Side-chain replacements in a nanobody against a Bacillales NUDIX hydrolase

Starting nanobody: QVQLQESGGGLVQAGGSLRLSCAASGSSVSKNVMGWYRQAPGKQREFVAISNSNSTLYAGSVKGRFTISRDNAKNTVYLQMNSLEPEDTAVYYCNVRKSGTRYWGQGTQVTVSA

Target, a NUDIX hydrolase from Bacillales: MERVDVVYALIYDDTNGKILMVGNKRENGSEWSLPGGARESGETLEQAVIRETFEETGLTVKIENLFAINEKFFPRAHAVIFTFVARIVGGEISIQDQNEITNISWINIKEAEKIMFYFPNGVQNLLKKGLVAPYYFQTK

The starting nanobody lies across a helix of the target and its neighboring loops. CDR2 packs against target F54, CDR1 and CDR2 hydrogen-bond to the loop bearing target Q96 and D97, and CDR3 reaches into a patch of glutamates. All structures and outcomes here are model predictions, plausible but unverified by experiment.

Residues belong to the nanobody unless marked as the target's, and numbering is sequential along each chain, not by an antibody scheme. Each variant is made from the parent sequence, the best design so far, and is discarded unless it improves on it.

1. S55I/R102H alters a CDR2 serine resting on target F54 and a CDR3 arginine salt-bridged to target E40 and E55. The prediction is a far worse binder. No reliable pose emerges. Histidine is shorter than arginine and mostly neutral, so it probably cannot keep those bridges, though the bulkier isoleucine may also contribute.

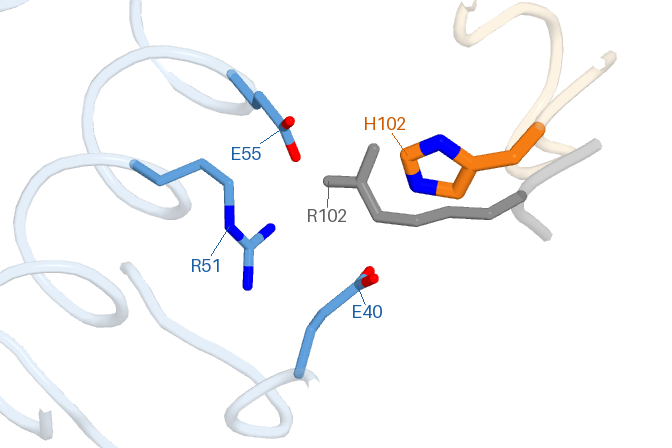
R102H beside target E40, R51 and E55, with the old side chain gray, the new one orange and target residues blue. Dashes in these pictures mark polar contacts in a single prediction; only those that persist from model to model count as bonds in the text.

2. L57E/S99K replaces a CDR2 leucine lying against target F54 and a CDR3 serine whose backbone bonds to target D97. The variant is predicted to associate far less readily than the parent sequence, and the model cannot place it with confidence. Burying a carboxylate against an aromatic ring is a plausible cost, but the lysine's share is unknown.

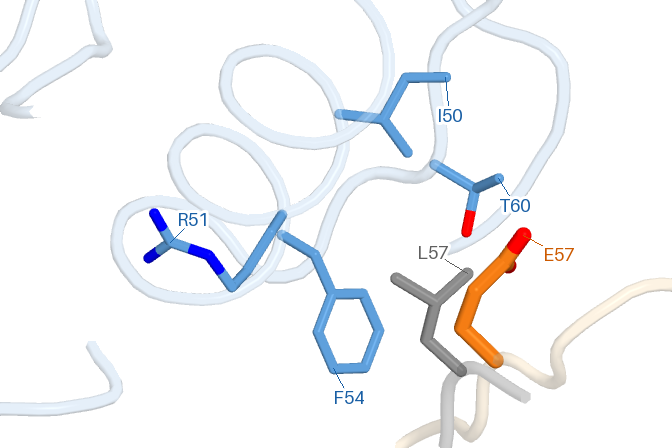
L57E with target I50, R51, F54 and T60.

3. I50M/L57Y changes CDR2 residues that both pack on target F54, with I50 also meeting target R51. The predicted grip neither tightens nor loosens appreciably. M50 keeps the old contacts and Y57 spreads over target I50, F54 and T60, but S30, N32 and S53 lose hydrogen bonds to the target's Q96 loop. Gains and losses may cancel.

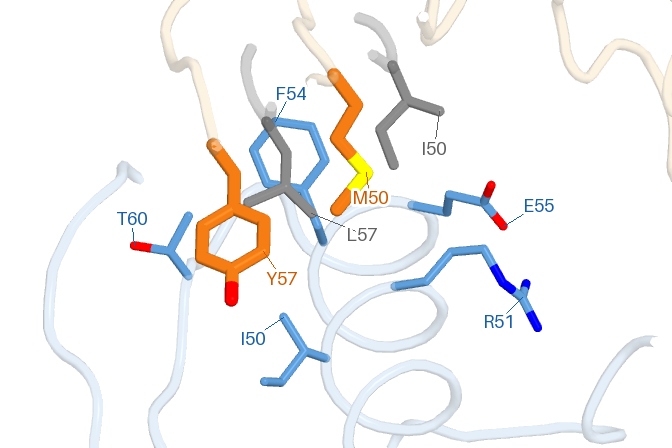
L57Y and I50M with target I50, R51, F54 and T60.

4. R97Q/S99K revisits the serine at target D97 and replaces the CDR3 arginine that bridges target E52, E55, E56 and E100. The model gives a far worse binder, with no dependable pose. Neutral glutamine cannot form salt bridges, and a lysine nearby evidently does not compensate.

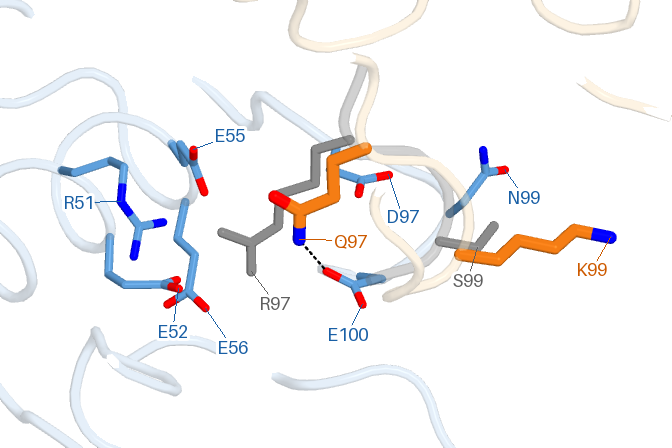
R97Q and S99K with target E52, E55, E56, D97 and E100.

5. S55M/R97Y changes the same arginine and the serine on target F54. Association is predicted to be far less favorable, and the pose is again uncertain. Tyrosine offers bulk but no charge to the glutamates, a likely cause, although methionine may also crowd CDR2.

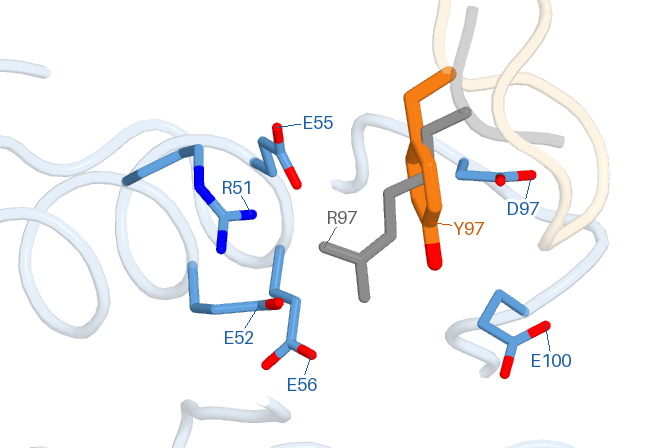
R97Y with target E52, E55, E56 and E100.

6. V33Y/I50L replaces a CDR1 valine touching target E55 and Q96, and the isoleucine on target R51 and F54. The modelled grip loosens. L50 preserves its packing, but Y33 meets only target E55, and S30 and S53 lose their hydrogen bonds to target Q96. The large ring may be displacing that loop.

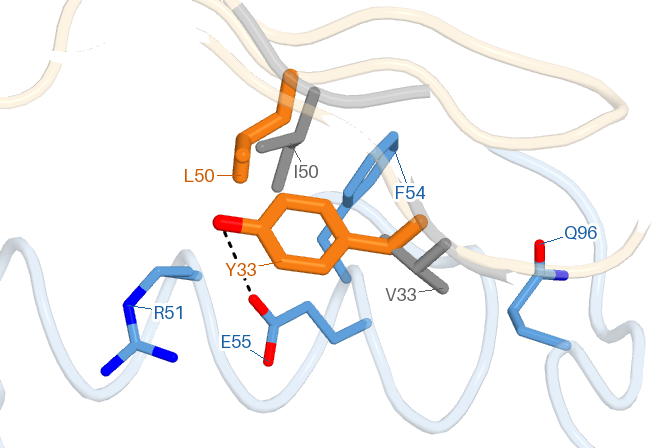
I50L and V33Y with target R51, F54, E55 and Q96.

7. N54K/T56V alters CDR2 residues that only graze target S94 and F54, respectively. The prediction is a better binder, and it becomes the parent sequence. K54 reaches target E92 and forms a salt bridge, while V56 remains peripheral. The new charge pair is the likelier source of the gain, though neither replacement is tried alone.

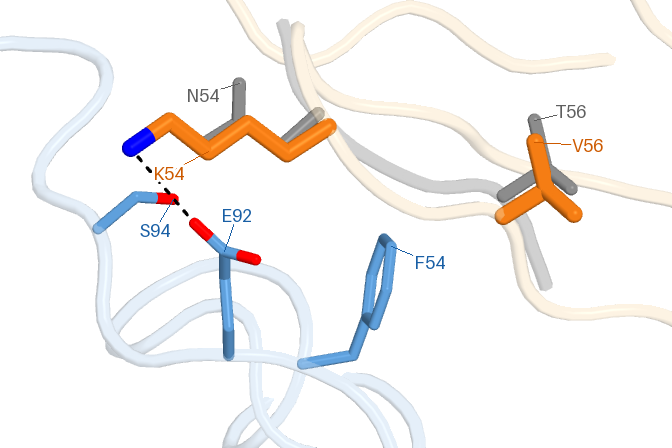
N54K and T56V with target F54, E92 and S94.

8. V33L/R97K changes the valine on target E55 and Q96 and the arginine among the target's glutamates. This variant is predicted to associate more readily and is carried forward. L33 keeps the valine's contacts, while K97 bridges only target E55. The K31 backbone gains a bond to target Q96, and N32 loses its bond to target D97. These contacts do not clearly explain the gain, but they suggest that lysine supplies enough charge at 97.

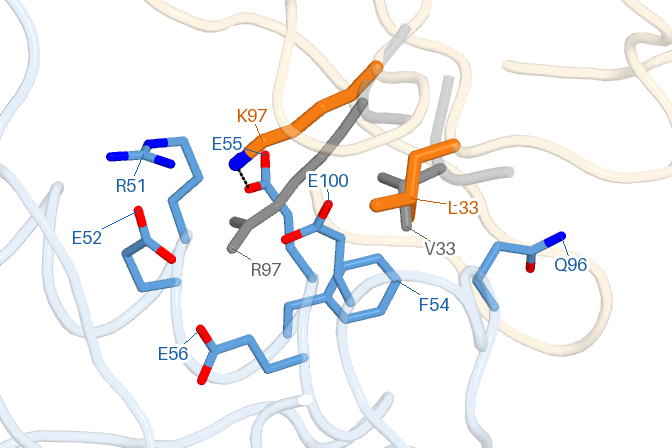
R97K and V33L with target E52, E55, E56, Q96 and E100.

9. S53H/R102Y replaces a CDR2 serine whose backbone bonds to target Q96, and the arginine bridging target E40 and E55. The computed grip loosens greatly. H53 makes no lasting contact, and Y102 manages only a hydrogen bond to target E55. Losing either the backbone bond or the charge could account for this.

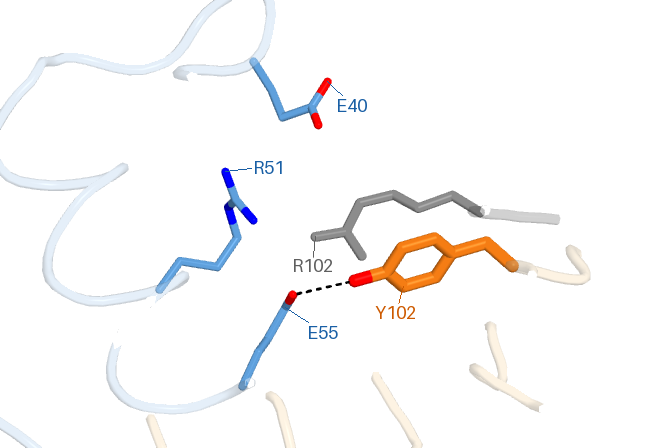
R102Y with target E40, R51 and E55.

10. N32D/S51G/K98R/G100E changes residues that lightly brush target Q96, F54, D97 and, for G100, both D97 and E100. A far worse binder is predicted. D32 and R98 make no stable contact, G51 stays marginal, and the new glutamate presses against target E100. Repulsion there is a likely cause, and K31 also loses its bond to target Q96.

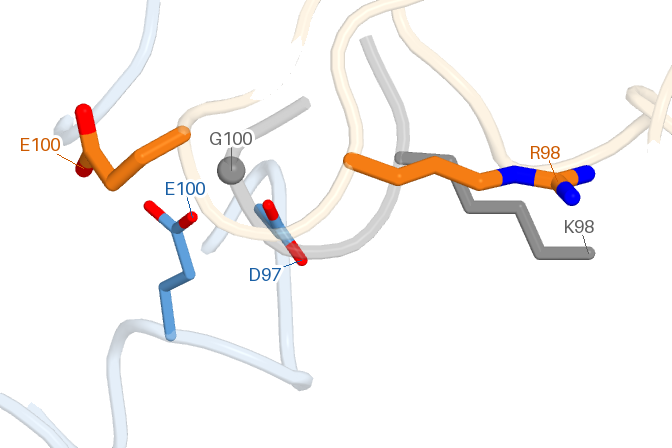
G100E and K98R with target D97 and E100.

11. N52L/V56D/K97F/G100L replaces an asparagine contacting target S94 and Q96, the lysine bridging target E55, and the peripheral V56 and G100. The variant is expected to associate far less readily, and no trustworthy pose is found. Removing the charge at 97 again is a probable factor, though the other replacements cannot be excluded.

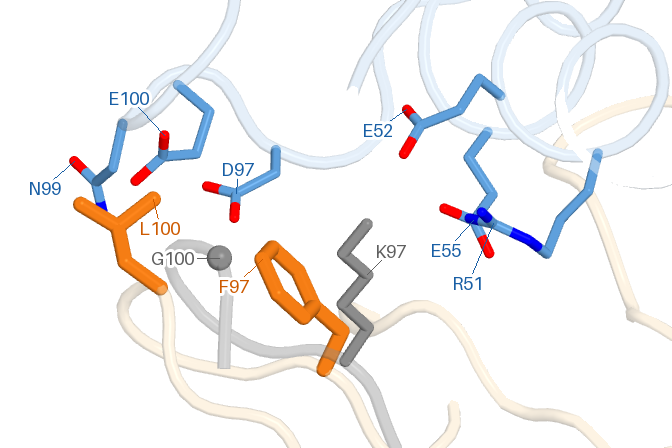
K97F and G100L, overlaid on the parent's pose, with target E52, E55, D97 and E100.

12. K31R/S53I changes a CDR1 and a CDR2 residue, each bonded through its backbone to target Q96. The predicted grip loosens sharply. Both bonds survive, and K54 gains packing on target S94, so the contacts leave this result unexplained.

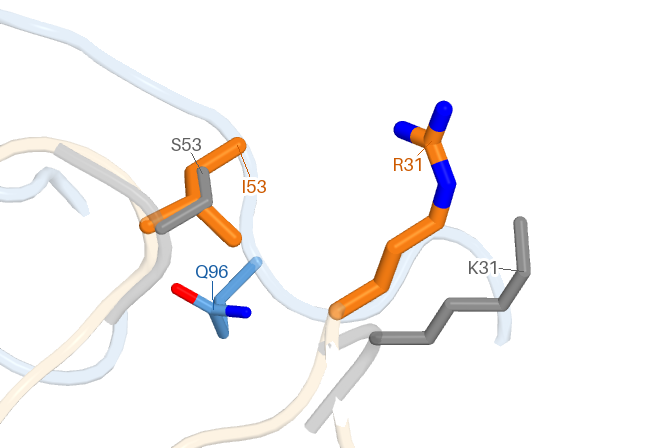
S53I and K31R with target Q96.

13. I50L/N52G/S53I/S55G remodels CDR2, where I50 and S55 pack on target F54, and N52 and S53 engage target Q96. The model predicts a better binder, which becomes the parent sequence. L50 shifts from target R51 to E55 while keeping F54. I53 adds packing on target Q96, and K54 bonds to that glutamine through its backbone, although K31, L33 and S99 lose contacts with the same target loop. I50L and S53I each appeared in a poorer variant, so context seems to matter: the glycines may let CDR2 settle around them.

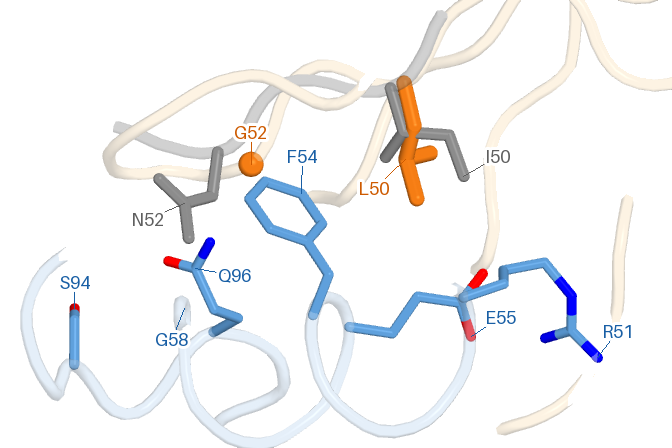
I50L and N52G with target R51, F54, E55, S94 and Q96.

14. L33G/G55V replaces the leucine on target E55 and a glycine just within reach of target F54. Predicted association is far less favorable, with no convincing pose. Glycine may leave a cavity at 33, while a branched valine may strain or crowd CDR2.

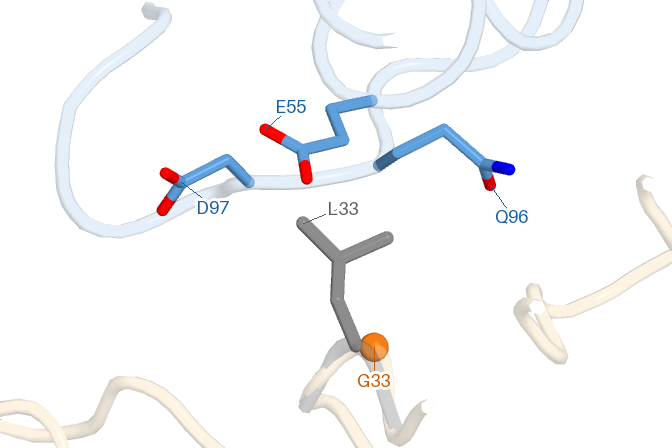
L33G, overlaid on the parent's pose, with target E55, Q96 and D97.

15. S51F/V56Y puts aromatic rings at CDR2 positions that only skim target F54. The modelled grip loosens. F51 has no persistent target contact, Y56 stays marginal, and G100 loses its backbone bond to target E100. The added bulk apparently buys no packing and may shift the pose.

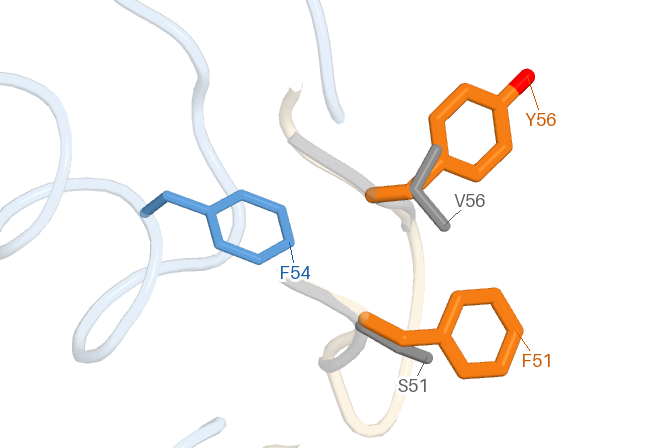
V56Y and S51F with target F54.

16. S28D/L50I/I53T/G55S changes a CDR1 serine clear of the target, the leucine on target F54 and E55, the isoleucine on target Q96 and the glycine near target F54. The prediction is a far worse binder. D28 stays out of contact, I50 returns to target R51, and T53 and S55 hydrogen-bond to target Q96. The extra polar bonds may not repay the lost packing of I53 on target Q96 and K54 on target S94.

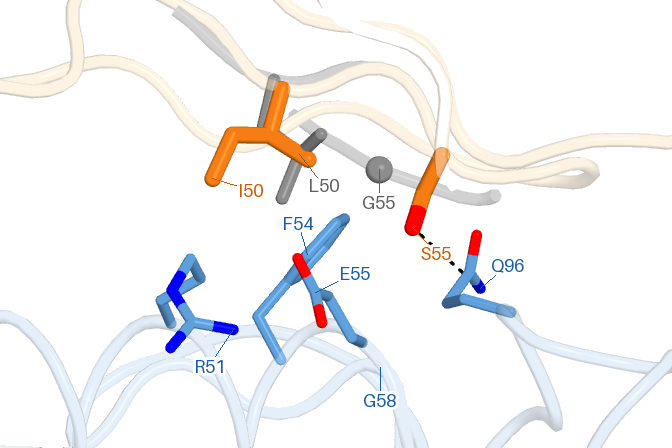
L50I and G55S with target R51, F54, E55 and Q96.

17. L50F/G52A/G55S/R102K alters the leucine on target F54 and E55, the CDR2 glycines bordering target F54, and the arginine bridging target E40 and E55. The variant is predicted to associate far less readily, and its pose is unresolved. Larger residues may crowd CDR2, or lysine may fail to span the glutamates as arginine does.

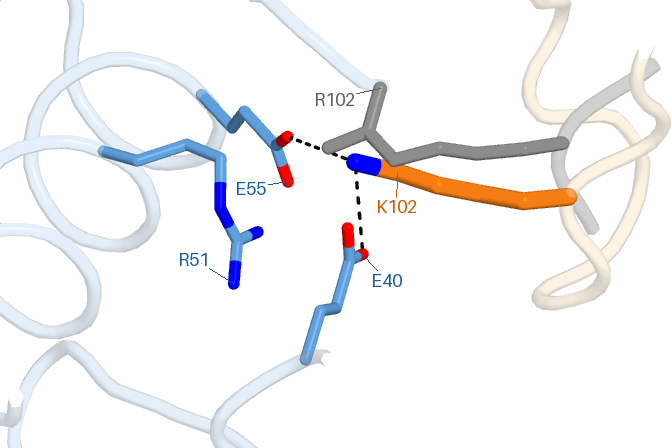
R102K with target E40, R51 and E55.

The best design overall is variant 13, carrying V33L/I50L/N52G/S53I/N54K/S55G/T56V/R97K. It is predicted to bind far better than the starting nanobody, with moderate confidence in the interface.

Final sequence: QVQLQESGGGLVQAGGSLRLSCAASGSSVSKNLMGWYRQAPGKQREFVALSGIKGVLYAGSVKGRFTISRDNAKNTVYLQMNSLEPEDTAVYYCNVKKSGTRYWGQGTQVTVSA

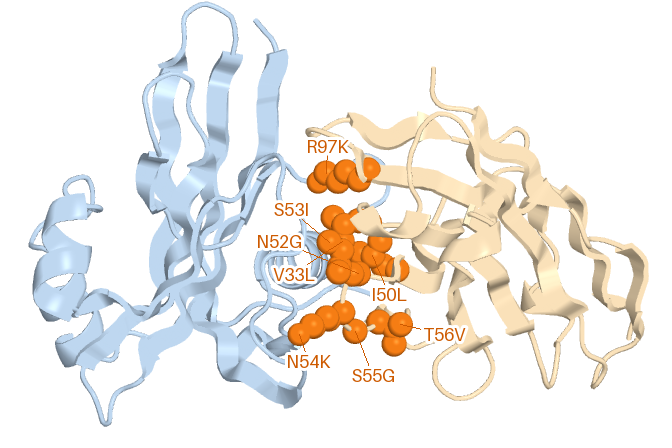
The whole final complex, with the target pale blue, the nanobody pale orange and side chains that differ from the start as orange spheres.

For this target, the predictions favor positive charge in CDR3: lysine or arginine at 97, facing target E52 and E55, and arginine at 102, bridging target E40 and E55. These pairings appear to outweigh the nearby like charge of target R51. They also favor nonpolar packing, with leucines at 50 and 57 on target F54 and a medium aliphatic residue at 33 on target E55. The rest of CDR2 does best with isoleucine at 53 and lysine at 54, both backbone-bonded to target Q96, flanked by glycines at 52 and 55. Glycine at 100 adds a backbone bond to target E100.

The predictions disfavor neutral residues at 97 or 102, acids at 57 or 100, bulk at 55, rings at 51 and 56, and either glycine or tyrosine at 33. Because every variant combines replacements, these preferences are inferences, best supported where a pattern recurs, as at 55, 97 and 102.